Designing a nanobody against a KEOPS complex Pcc1-like subunit

How does a protein grip a surface that is both greasy and charged? Our target, a Pcc1-like subunit of the KEOPS complex, presents helices on which hydrocarbon and aromatic side chains lie beside arginines and acids. A binder must cover the former while compensating any polar group that it takes away from water. The structures and binding effects we discuss all come from computation, with none of them measured.

The target sequence is MTEIAVEYAAGNRLRSEAETARRLIDAYLGDRPDVDRVTLSPSGESVFCVSVEGDRIWCTDTREWIDSMEAVTAARRRLSELS

The starting nanobody is QVQLQESGGGLVQAGGSLRLSCKASGISVGFSLITWYRQAPGKERELVALIKNRSYVDTVDSVKGRFTISRDNVQNTVYLEMNNLKPEDTAVYYCNALTGRDFSVYWGQGTQVTVSS

The two are predicted to dock like this:
């Protein structure tokens, strides 16, 4: 069972963008039998990343609009590699 | 050809209601993740609501209890029912489809919602 996490800088205004990414990843991938949970993970680092089993597999520049479909696609690709 | 066409926008007074439609052709809404986004002037496009399969629906906190997303597979249409509208709901509303088969992404052209105080 795999955990997918959206890691985001806790001191910034990125929680809304992180929740958007979490919701879309969960909606698209969360009902897969190999996915345990999709969570938010606030970080002390200045990051916005998606992690699968603790490995950051997609990170983006937070100064631009964050396209959560890129996050979904990256998470899906990593799940394909694990199975 | 895949197309998403939004309709149902317009001008409404605060406290009013609108029902937006996203009619799809070339794909099935029943096999796609359908999302409503909105973009107010000068702001980034933001998630409003999503629907995937029969029982997976979700709305963001700012519209929870006021907006409802639903699907009609016969009409191949997804609806956003918007109640108790507020001036901050003023935006262009876009529907988006992420297909389950080939992961293609499609956007509609948008429909304007304007809520006057």
């Amino acid at each position: 069972m795999t955990e997918i996490a959206v890691e985001y800088a806790a001191g910034n205004r990125l929680r809304s963008e992180a929740e958007t990414a979490r919701r879309l990843i969960d909606a698209y991938l969360g009902d897969r039998p190999d996915v345990d949970r999709v969570t938010l993970s606030p970080s002390g680092e200045s990051v916005f990343c998606v992690s699968v089993e603790g490995d950051r597999i997609w990170c983006t520049d937070t100064r631009e609009w964050i396209d959560s479909m890129e996050a979904v696609t990256a998470a899906r690709r990593r799940l394909s590699e694990l199975s | 050809q895949v197309q998403l066409q939004e309709s149902g926008g317009g001008l409404v007074q605060a406290g009013g209601s609108l029902r937006l439609s996203c009619k799809a052709s070339g794909i099935s809404v029943g096999f796609s993740l359908i999302t409503w986004y909105r973009q107010a002037p000068g702001k980034e496009r933001e998630l409003v609501a999503l629907i995937k399969n029969r029982s997976y629906v979700d709305t963001v906190d700012s519209v929870k209890g006021r907006f409802t997303i639903s699907r009609d597979n016969v009409q191949n249409t997804v609806y956003l029912e918007m109640n108790n509208l507020k001036p901050e709901d003023t935006a262009v509303y876009y529907c988006n489809a992420l297909t389950g088969r080939d992961f293609s992404v499609y956007w509609g052209q948008g429909t304007q919602v304007t809520v006057s105080s």

Residues are numbered sequentially along each chain, without an antibody numbering scheme. Every mutation is in the binder, and each trial builds on the running best, initially the starting design.

Would changing Lys52 to Thr, in CDR2, let the binder outcompete the running best? Prediction: no, plausibly it would lose. Lys52 forms a salt bridge with target Asp31, hydrogen bonds to the backbone of target Ala27 and Tyr28, and rests against Tyr28. Threonine has neither the reach nor the charge, and no reliable bound arrangement emerges.

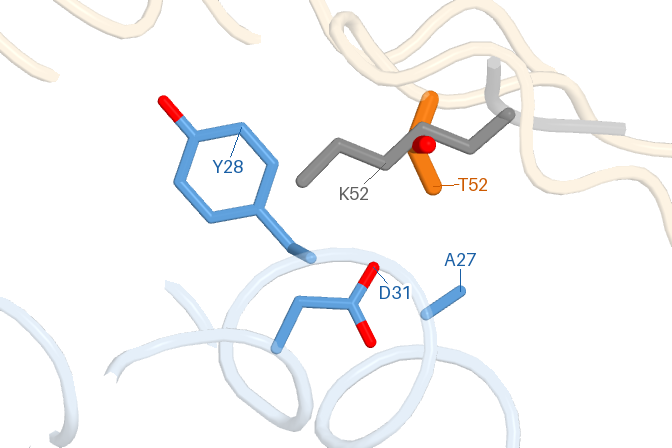
Lys52 to Thr near target Ala27, Tyr28 and Asp31, with the old side chain gray, the new one orange and target residues blue. Here and below, any dashes link polar atoms that lie close in one sampled model; the text counts only contacts that most of the models share.

True or false: Lys52 to Ser would cost the binder some binding. Prediction: true, binding is lost. Again the complex cannot be placed with confidence. Both small hydroxyl residues fall short, suggesting that this design depends on lysine reaching target Asp31 and the nearby backbone.

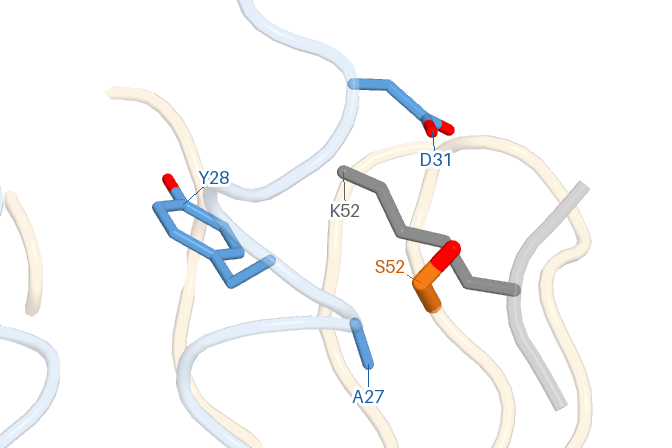
Lys52 to Ser near target Ala27, Tyr28 and Asp31.

Is binding better after Tyr56 to Arg in CDR2, together with Leu98 to Gly and Phe103 to Leu in CDR3? Prediction: better, yes. Tyr56 hydrogen bonded to target Asp26 and the Ala27 backbone; arginine instead makes salt bridges with target Asp26 and Asp31, a natural match for this acidic patch. Gly98 gives up leucine's packing on target Tyr28, Met69 and Val72, while Leu103 adds target Val72 and Thr73 to phenylalanine's contacts with Tyr28 and Arg76. We cannot divide the credit, and all three mutations enter the running best.

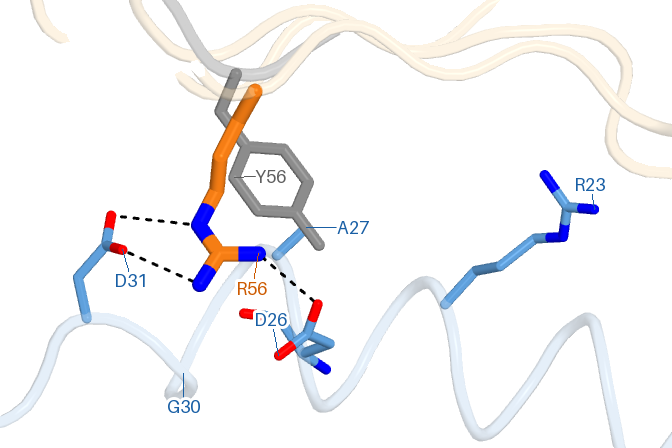
Tyr56 to Arg near target Arg23, Asp26, Ala27, Gly30 and Asp31.

Does Thr59 to Ile, in CDR2, make a tighter or a looser binder? Prediction: neither; affinity is about the same. A backbone hydrogen bond to target Arg23 fades to a glancing contact, and binder Asp61 loses its salt bridge to that arginine. These links appear dispensable, but with no gain we stay with threonine.

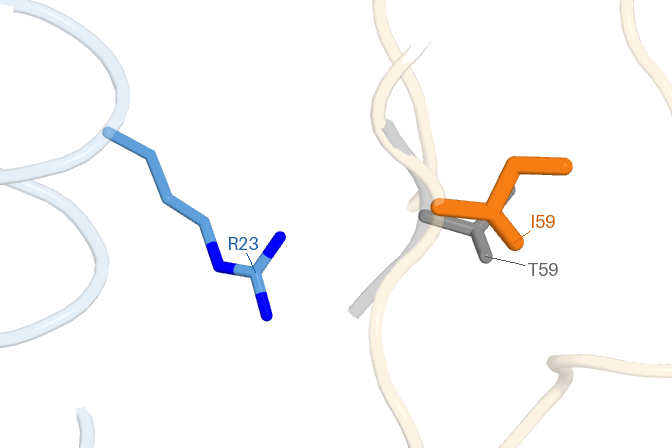
Thr59 to Ile beside target Arg23.

Leu33 to Tyr in CDR1, Arg56 to Lys, and Arg101 to Lys in CDR3: keep or toss? Prediction: toss; binding worsens greatly. Previously Leu33 lay against target Ala27 and Tyr28, Arg56 paired with the target's aspartates, and the Arg101 backbone bonded to target Arg76. Now no dependable complex is found. Both lysines preserve charge, so tyrosine's bulk or the loss of arginine's shape may be responsible.

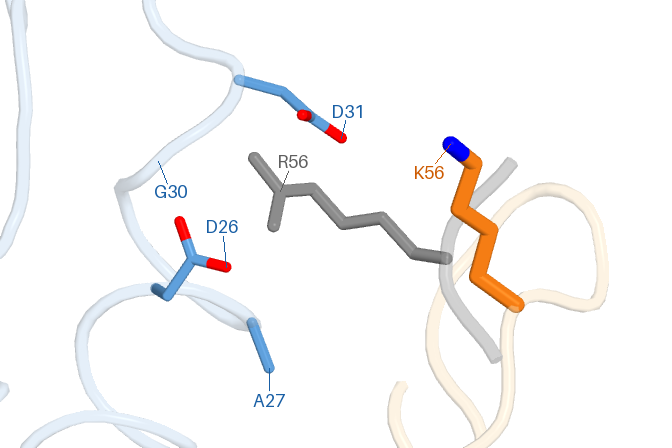
Arg56 to Lys near target Asp26, Ala27, Gly30 and Asp31.

Could you tell me whether Lys52 to Ser improves binding in the present running best? Prediction: no, binding is on a par. Serine loses the links to target Ala27 and Asp31, but binder Arg54 picks up a salt bridge to Asp31. With Arg56 also present, the acidic patch probably has enough partners, so a mutation that hurt earlier is tolerated. We retain lysine.

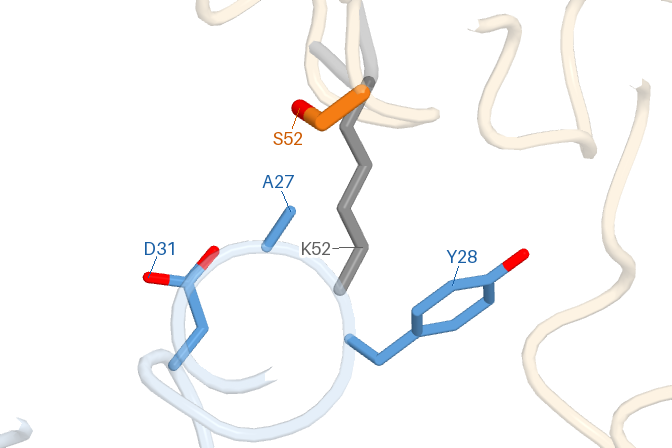
Lys52 to Ser near target Ala27, Tyr28 and Asp31.

Would the Arg56 to Asn variant outcompete the running best? Prediction: no, it would probably lose. Short, neutral asparagine makes no lasting contact, giving up the salt bridges to target Asp26 and Asp31. This mutation stands alone, so it supports a role for arginine's length and charge.

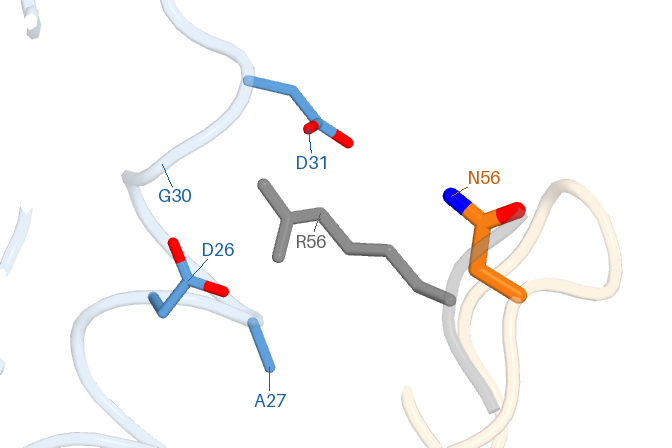
Arg56 to Asn near target Asp26, Ala27, Gly30 and Asp31.

True or false: combining Leu33 to Val, Leu50 to Pro in CDR2, and Arg56 to Leu would cost binding. Prediction: true, a great deal is lost. Both original leucines touched target Ala27, and the variant has no trustworthy placement. Proline may distort its strand, and leucine cannot replace Arg56's salt bridges, but this trial cannot separate the causes.

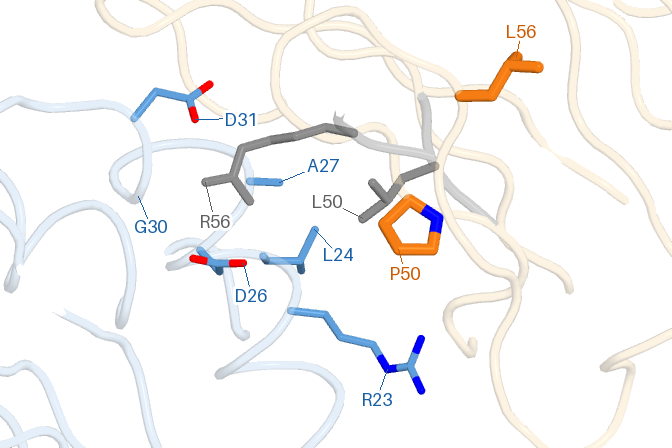
Arg56 to Leu and Leu50 to Pro, with the variant laid onto the earlier pose, near target Arg23, Leu24, Asp26, Ala27, Gly30 and Asp31.

Is binding better after Leu33 to Val alone, or not? Prediction: better, yes. Valine touches the same target residues, Ala27 and Tyr28, while binder Lys52 moves its hydrogen bond from the target's Ala27 backbone to that of Asp26. The smaller side chain may allow a closer fit, though the contacts do not establish this. Val33 joins the running best, and the previous loss now seems more likely due to the accompanying mutations.

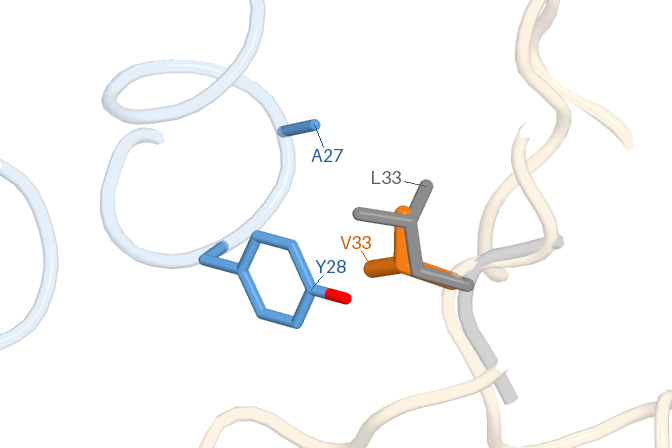
Leu33 to Val beside target Ala27 and Tyr28.

Is the Gly98 to Ser variant tighter or looser than the running best? Prediction: much looser. Serine presses on target Tyr28, which glycine only grazed, and binder Lys52 loses its hydrogen bond to the target backbone. Although the starting design accommodated leucine here, the present CDR3 may need glycine's flexibility or small size.

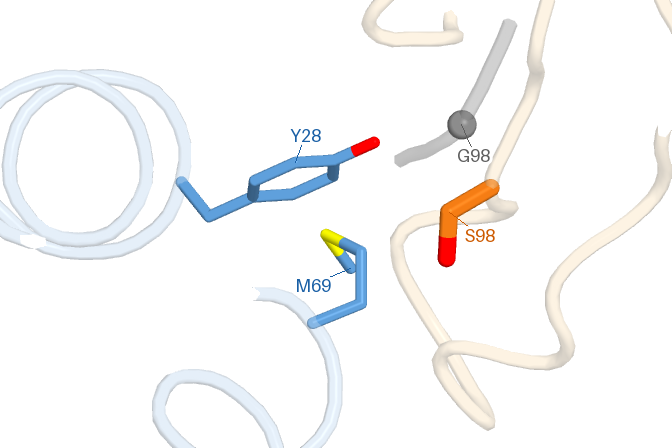
Gly98 to Ser near target Tyr28 and Met69.

Asn96 to Ile, in CDR3: keep or toss? Prediction: toss; binding is far weaker. Asparagine only brushed target Tyr28, and isoleucine makes no consistent contact. Binder Arg45 regains contacts with target Trp65 that it had at the start. The contacts do not explain so large a loss; perhaps Asn96 supports the loop's shape.

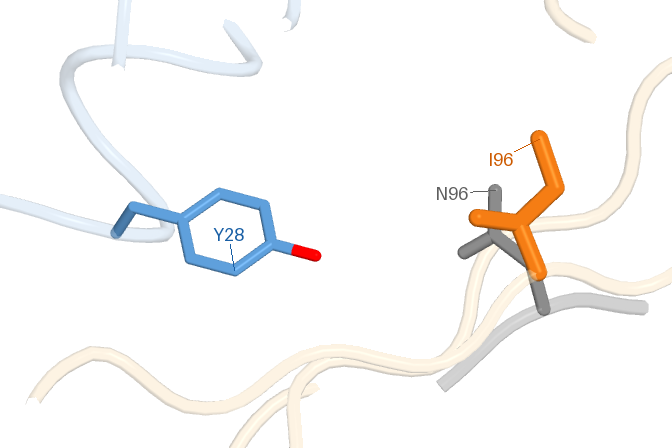
Asn96 to Ile near target Tyr28.

Has binding improved with Asp58 to Leu, in CDR2? Prediction: no, it has declined sharply. Leucine still lies against target Arg23 but cannot make aspartate's salt bridge. The binder shifts, and its framework Leu47 leaves target Thr20 and Arg23. New contacts with target Tyr28, Met69 and Trp65 do not compensate, suggesting that the charge pair helps position the whole nanobody.

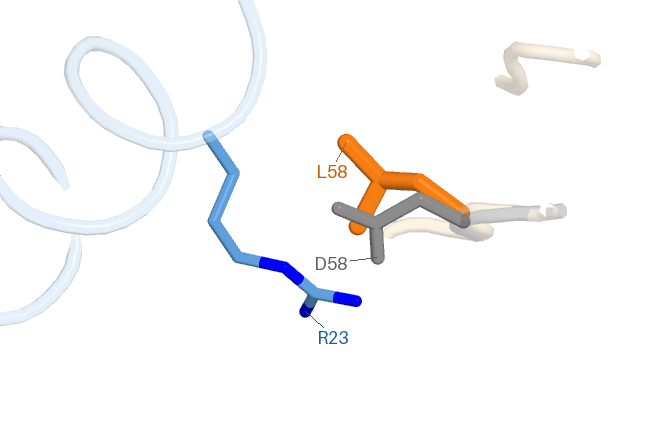
Asp58 to Leu beside target Arg23, with the old binder laid onto the new pose.

Would Val105 to Gln, in CDR3, outcompete the running best? Prediction: yes, plausibly it would. Glutamine preserves valine's packing on target Met69 and adds a hydrogen bond to target Tyr28. Its methylene groups can lie against methionine while its amide reaches a polar partner, which may explain the gain. Gln105 is carried forward.

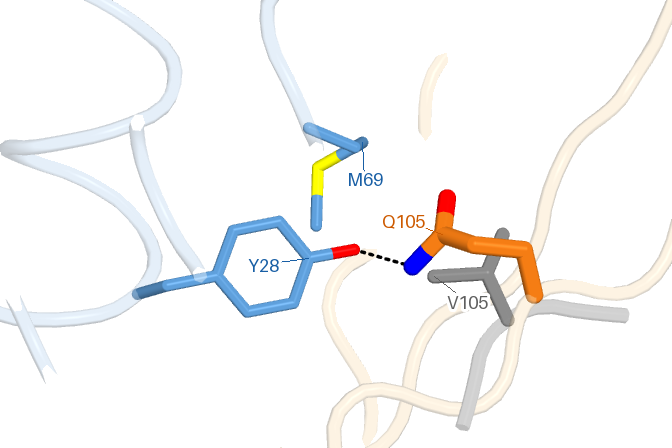
Val105 to Gln beside target Tyr28 and Met69.

True or false: Arg101 to Glu would cost some binding. Prediction: false; binding is retained. Either residue hydrogen bonds to target Arg76 through its own backbone, which probably explains why even reversing the charge matters little. Arginine stays.

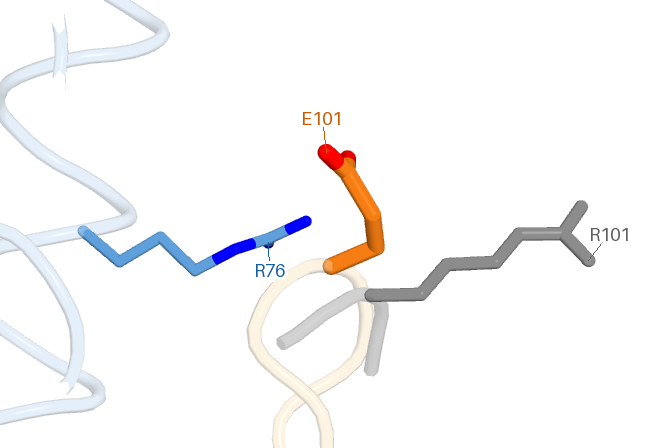
Arg101 to Glu beside target Arg76.

Is binding better after Lys52 to Arg, or not? Prediction: not better; essentially unchanged. Arginine preserves lysine's contacts with target Asp26, Ala27 and Asp31, and adds a salt bridge to Asp26. A patch already supplied with positive partners apparently gains little from another pairing, and lysine remains.

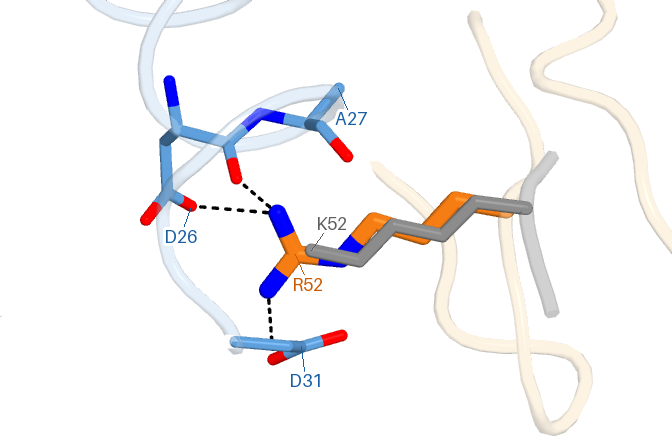
Lys52 to Arg near target Asp26, Ala27 and Asp31.

Does Gln105 to Phe give a tighter or a looser binder? Prediction: looser. The ring contacts target Tyr28 and Met69 but cannot form glutamine's hydrogen bond. Both valine and phenylalanine now trail glutamine, suggesting that the polar link is worth more here than extra greasy surface.

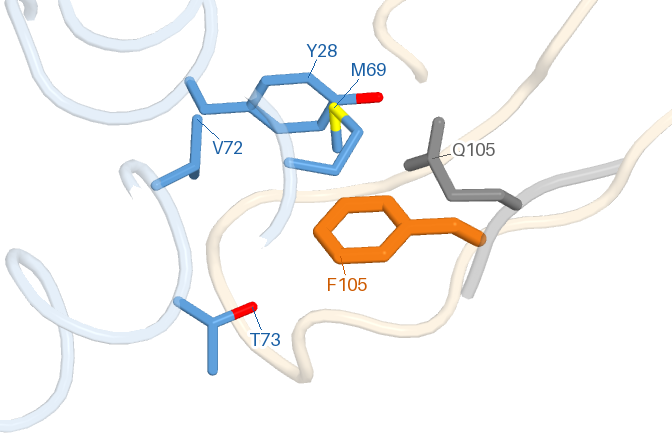
Gln105 to Phe near target Tyr28, Met69, Val72 and Thr73.

Leu50 to Ile, Asp102 to Gly in CDR3, and Gln105 to Lys: keep or toss? Prediction: toss; binding worsens greatly. Ile50 still touches target Ala27 and adds Arg23, while position 102 only skims target Arg76 either way. Lys105 gives up glutamine's hold on target Tyr28 and Met69. That is the most visible loss, though glycine could also loosen the loop.

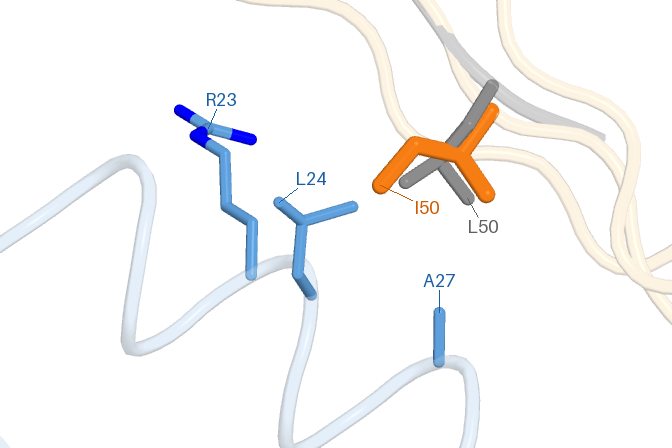
Leu50 to Ile near target Arg23, Leu24 and Ala27.

Could you tell me whether Val33 to Leu, Leu103 to Arg and Gln105 to Asp together improve binding? Prediction: no, it declines steeply. Position 33 keeps its partners, but Arg103 trades leucine's broad packing for a faint touch on target Thr73. Asp105 loses the bond to target Tyr28 and hardly reaches Met69. Charges probably suit this largely nonpolar patch poorly, although reversing the helpful Val33 mutation may contribute too.

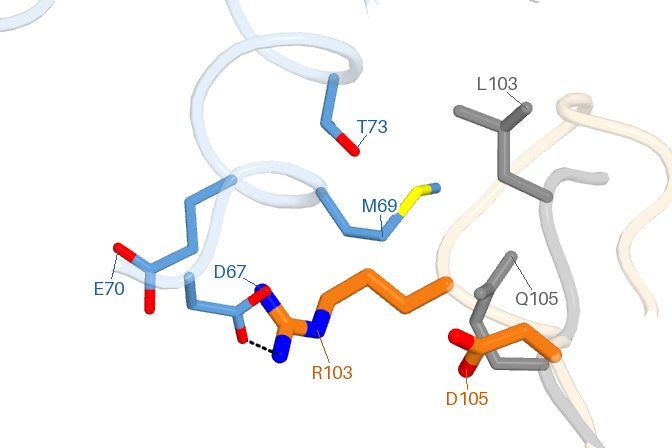
Leu103 to Arg and Gln105 to Asp, with the old binder laid onto the new pose, near target Asp67, Met69, Glu70 and Thr73.

Would Thr59 to Ile outcompete the present running best? Prediction: plausibly not; they look evenly matched. Both residues make only marginal contact with target Arg23, so this position seems to offer little, and threonine stays.

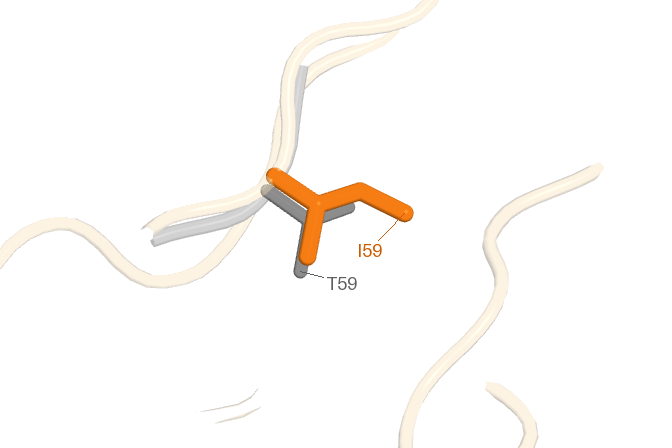
Thr59 to Ile, with no target residue close enough to be drawn.

The overall best design carries Leu33 to Val, Tyr56 to Arg, Leu98 to Gly, Phe103 to Leu and Val105 to Gln. It is predicted to bind far better than the start, with a confidently modelled interface.

Its sequence is QVQLQESGGGLVQAGGSLRLSCKASGISVGFSVITWYRQAPGKERELVALIKNRSRVDTVDSVKGRFTISRDNVQNTVYLEMNNLKPEDTAVYYCNAGTGRDLSQYWGQGTQVTVSS

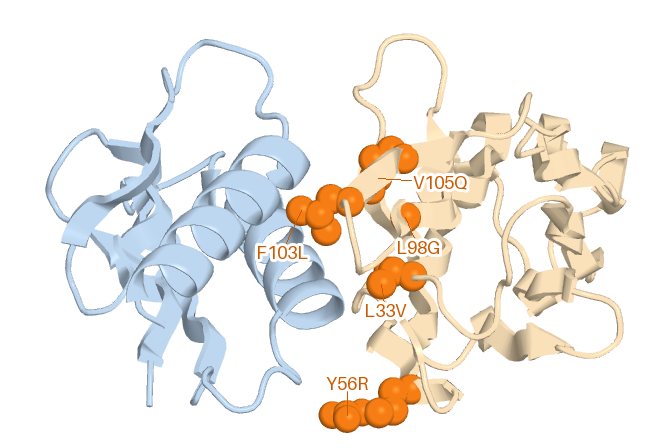
The final complex, with the target pale blue, the binder pale orange and side chains that differ from the start as orange spheres.

What does this target want? The predictions favor complementary charges: binder Arg56 and a lysine or arginine at 52 facing target Asp31, and binder Asp58 pairing with target Arg22 and Arg23. Position 52 tolerates serine only in the design tested with Arg56 present.

The modelled interface also uses aliphatic side chains, with binder Val33 and Leu50 at target Ala27, Leu47 at Thr20 and Leu24, and Leu103 across Tyr28, Val72, Thr73 and Arg76. At binder position 105, the predictions favor glutamine, which both bonds to target Tyr28 and covers Met69. Binder positions 59 and 101 accept the single substitutions tried.

The predictions argue against removing the charge at binder positions 56 or 58, or replacing binder Gly98 or Asn96 despite their sparse contacts. With less certainty, since those mutations came in groups, they also discourage charged side chains at 103 and 105.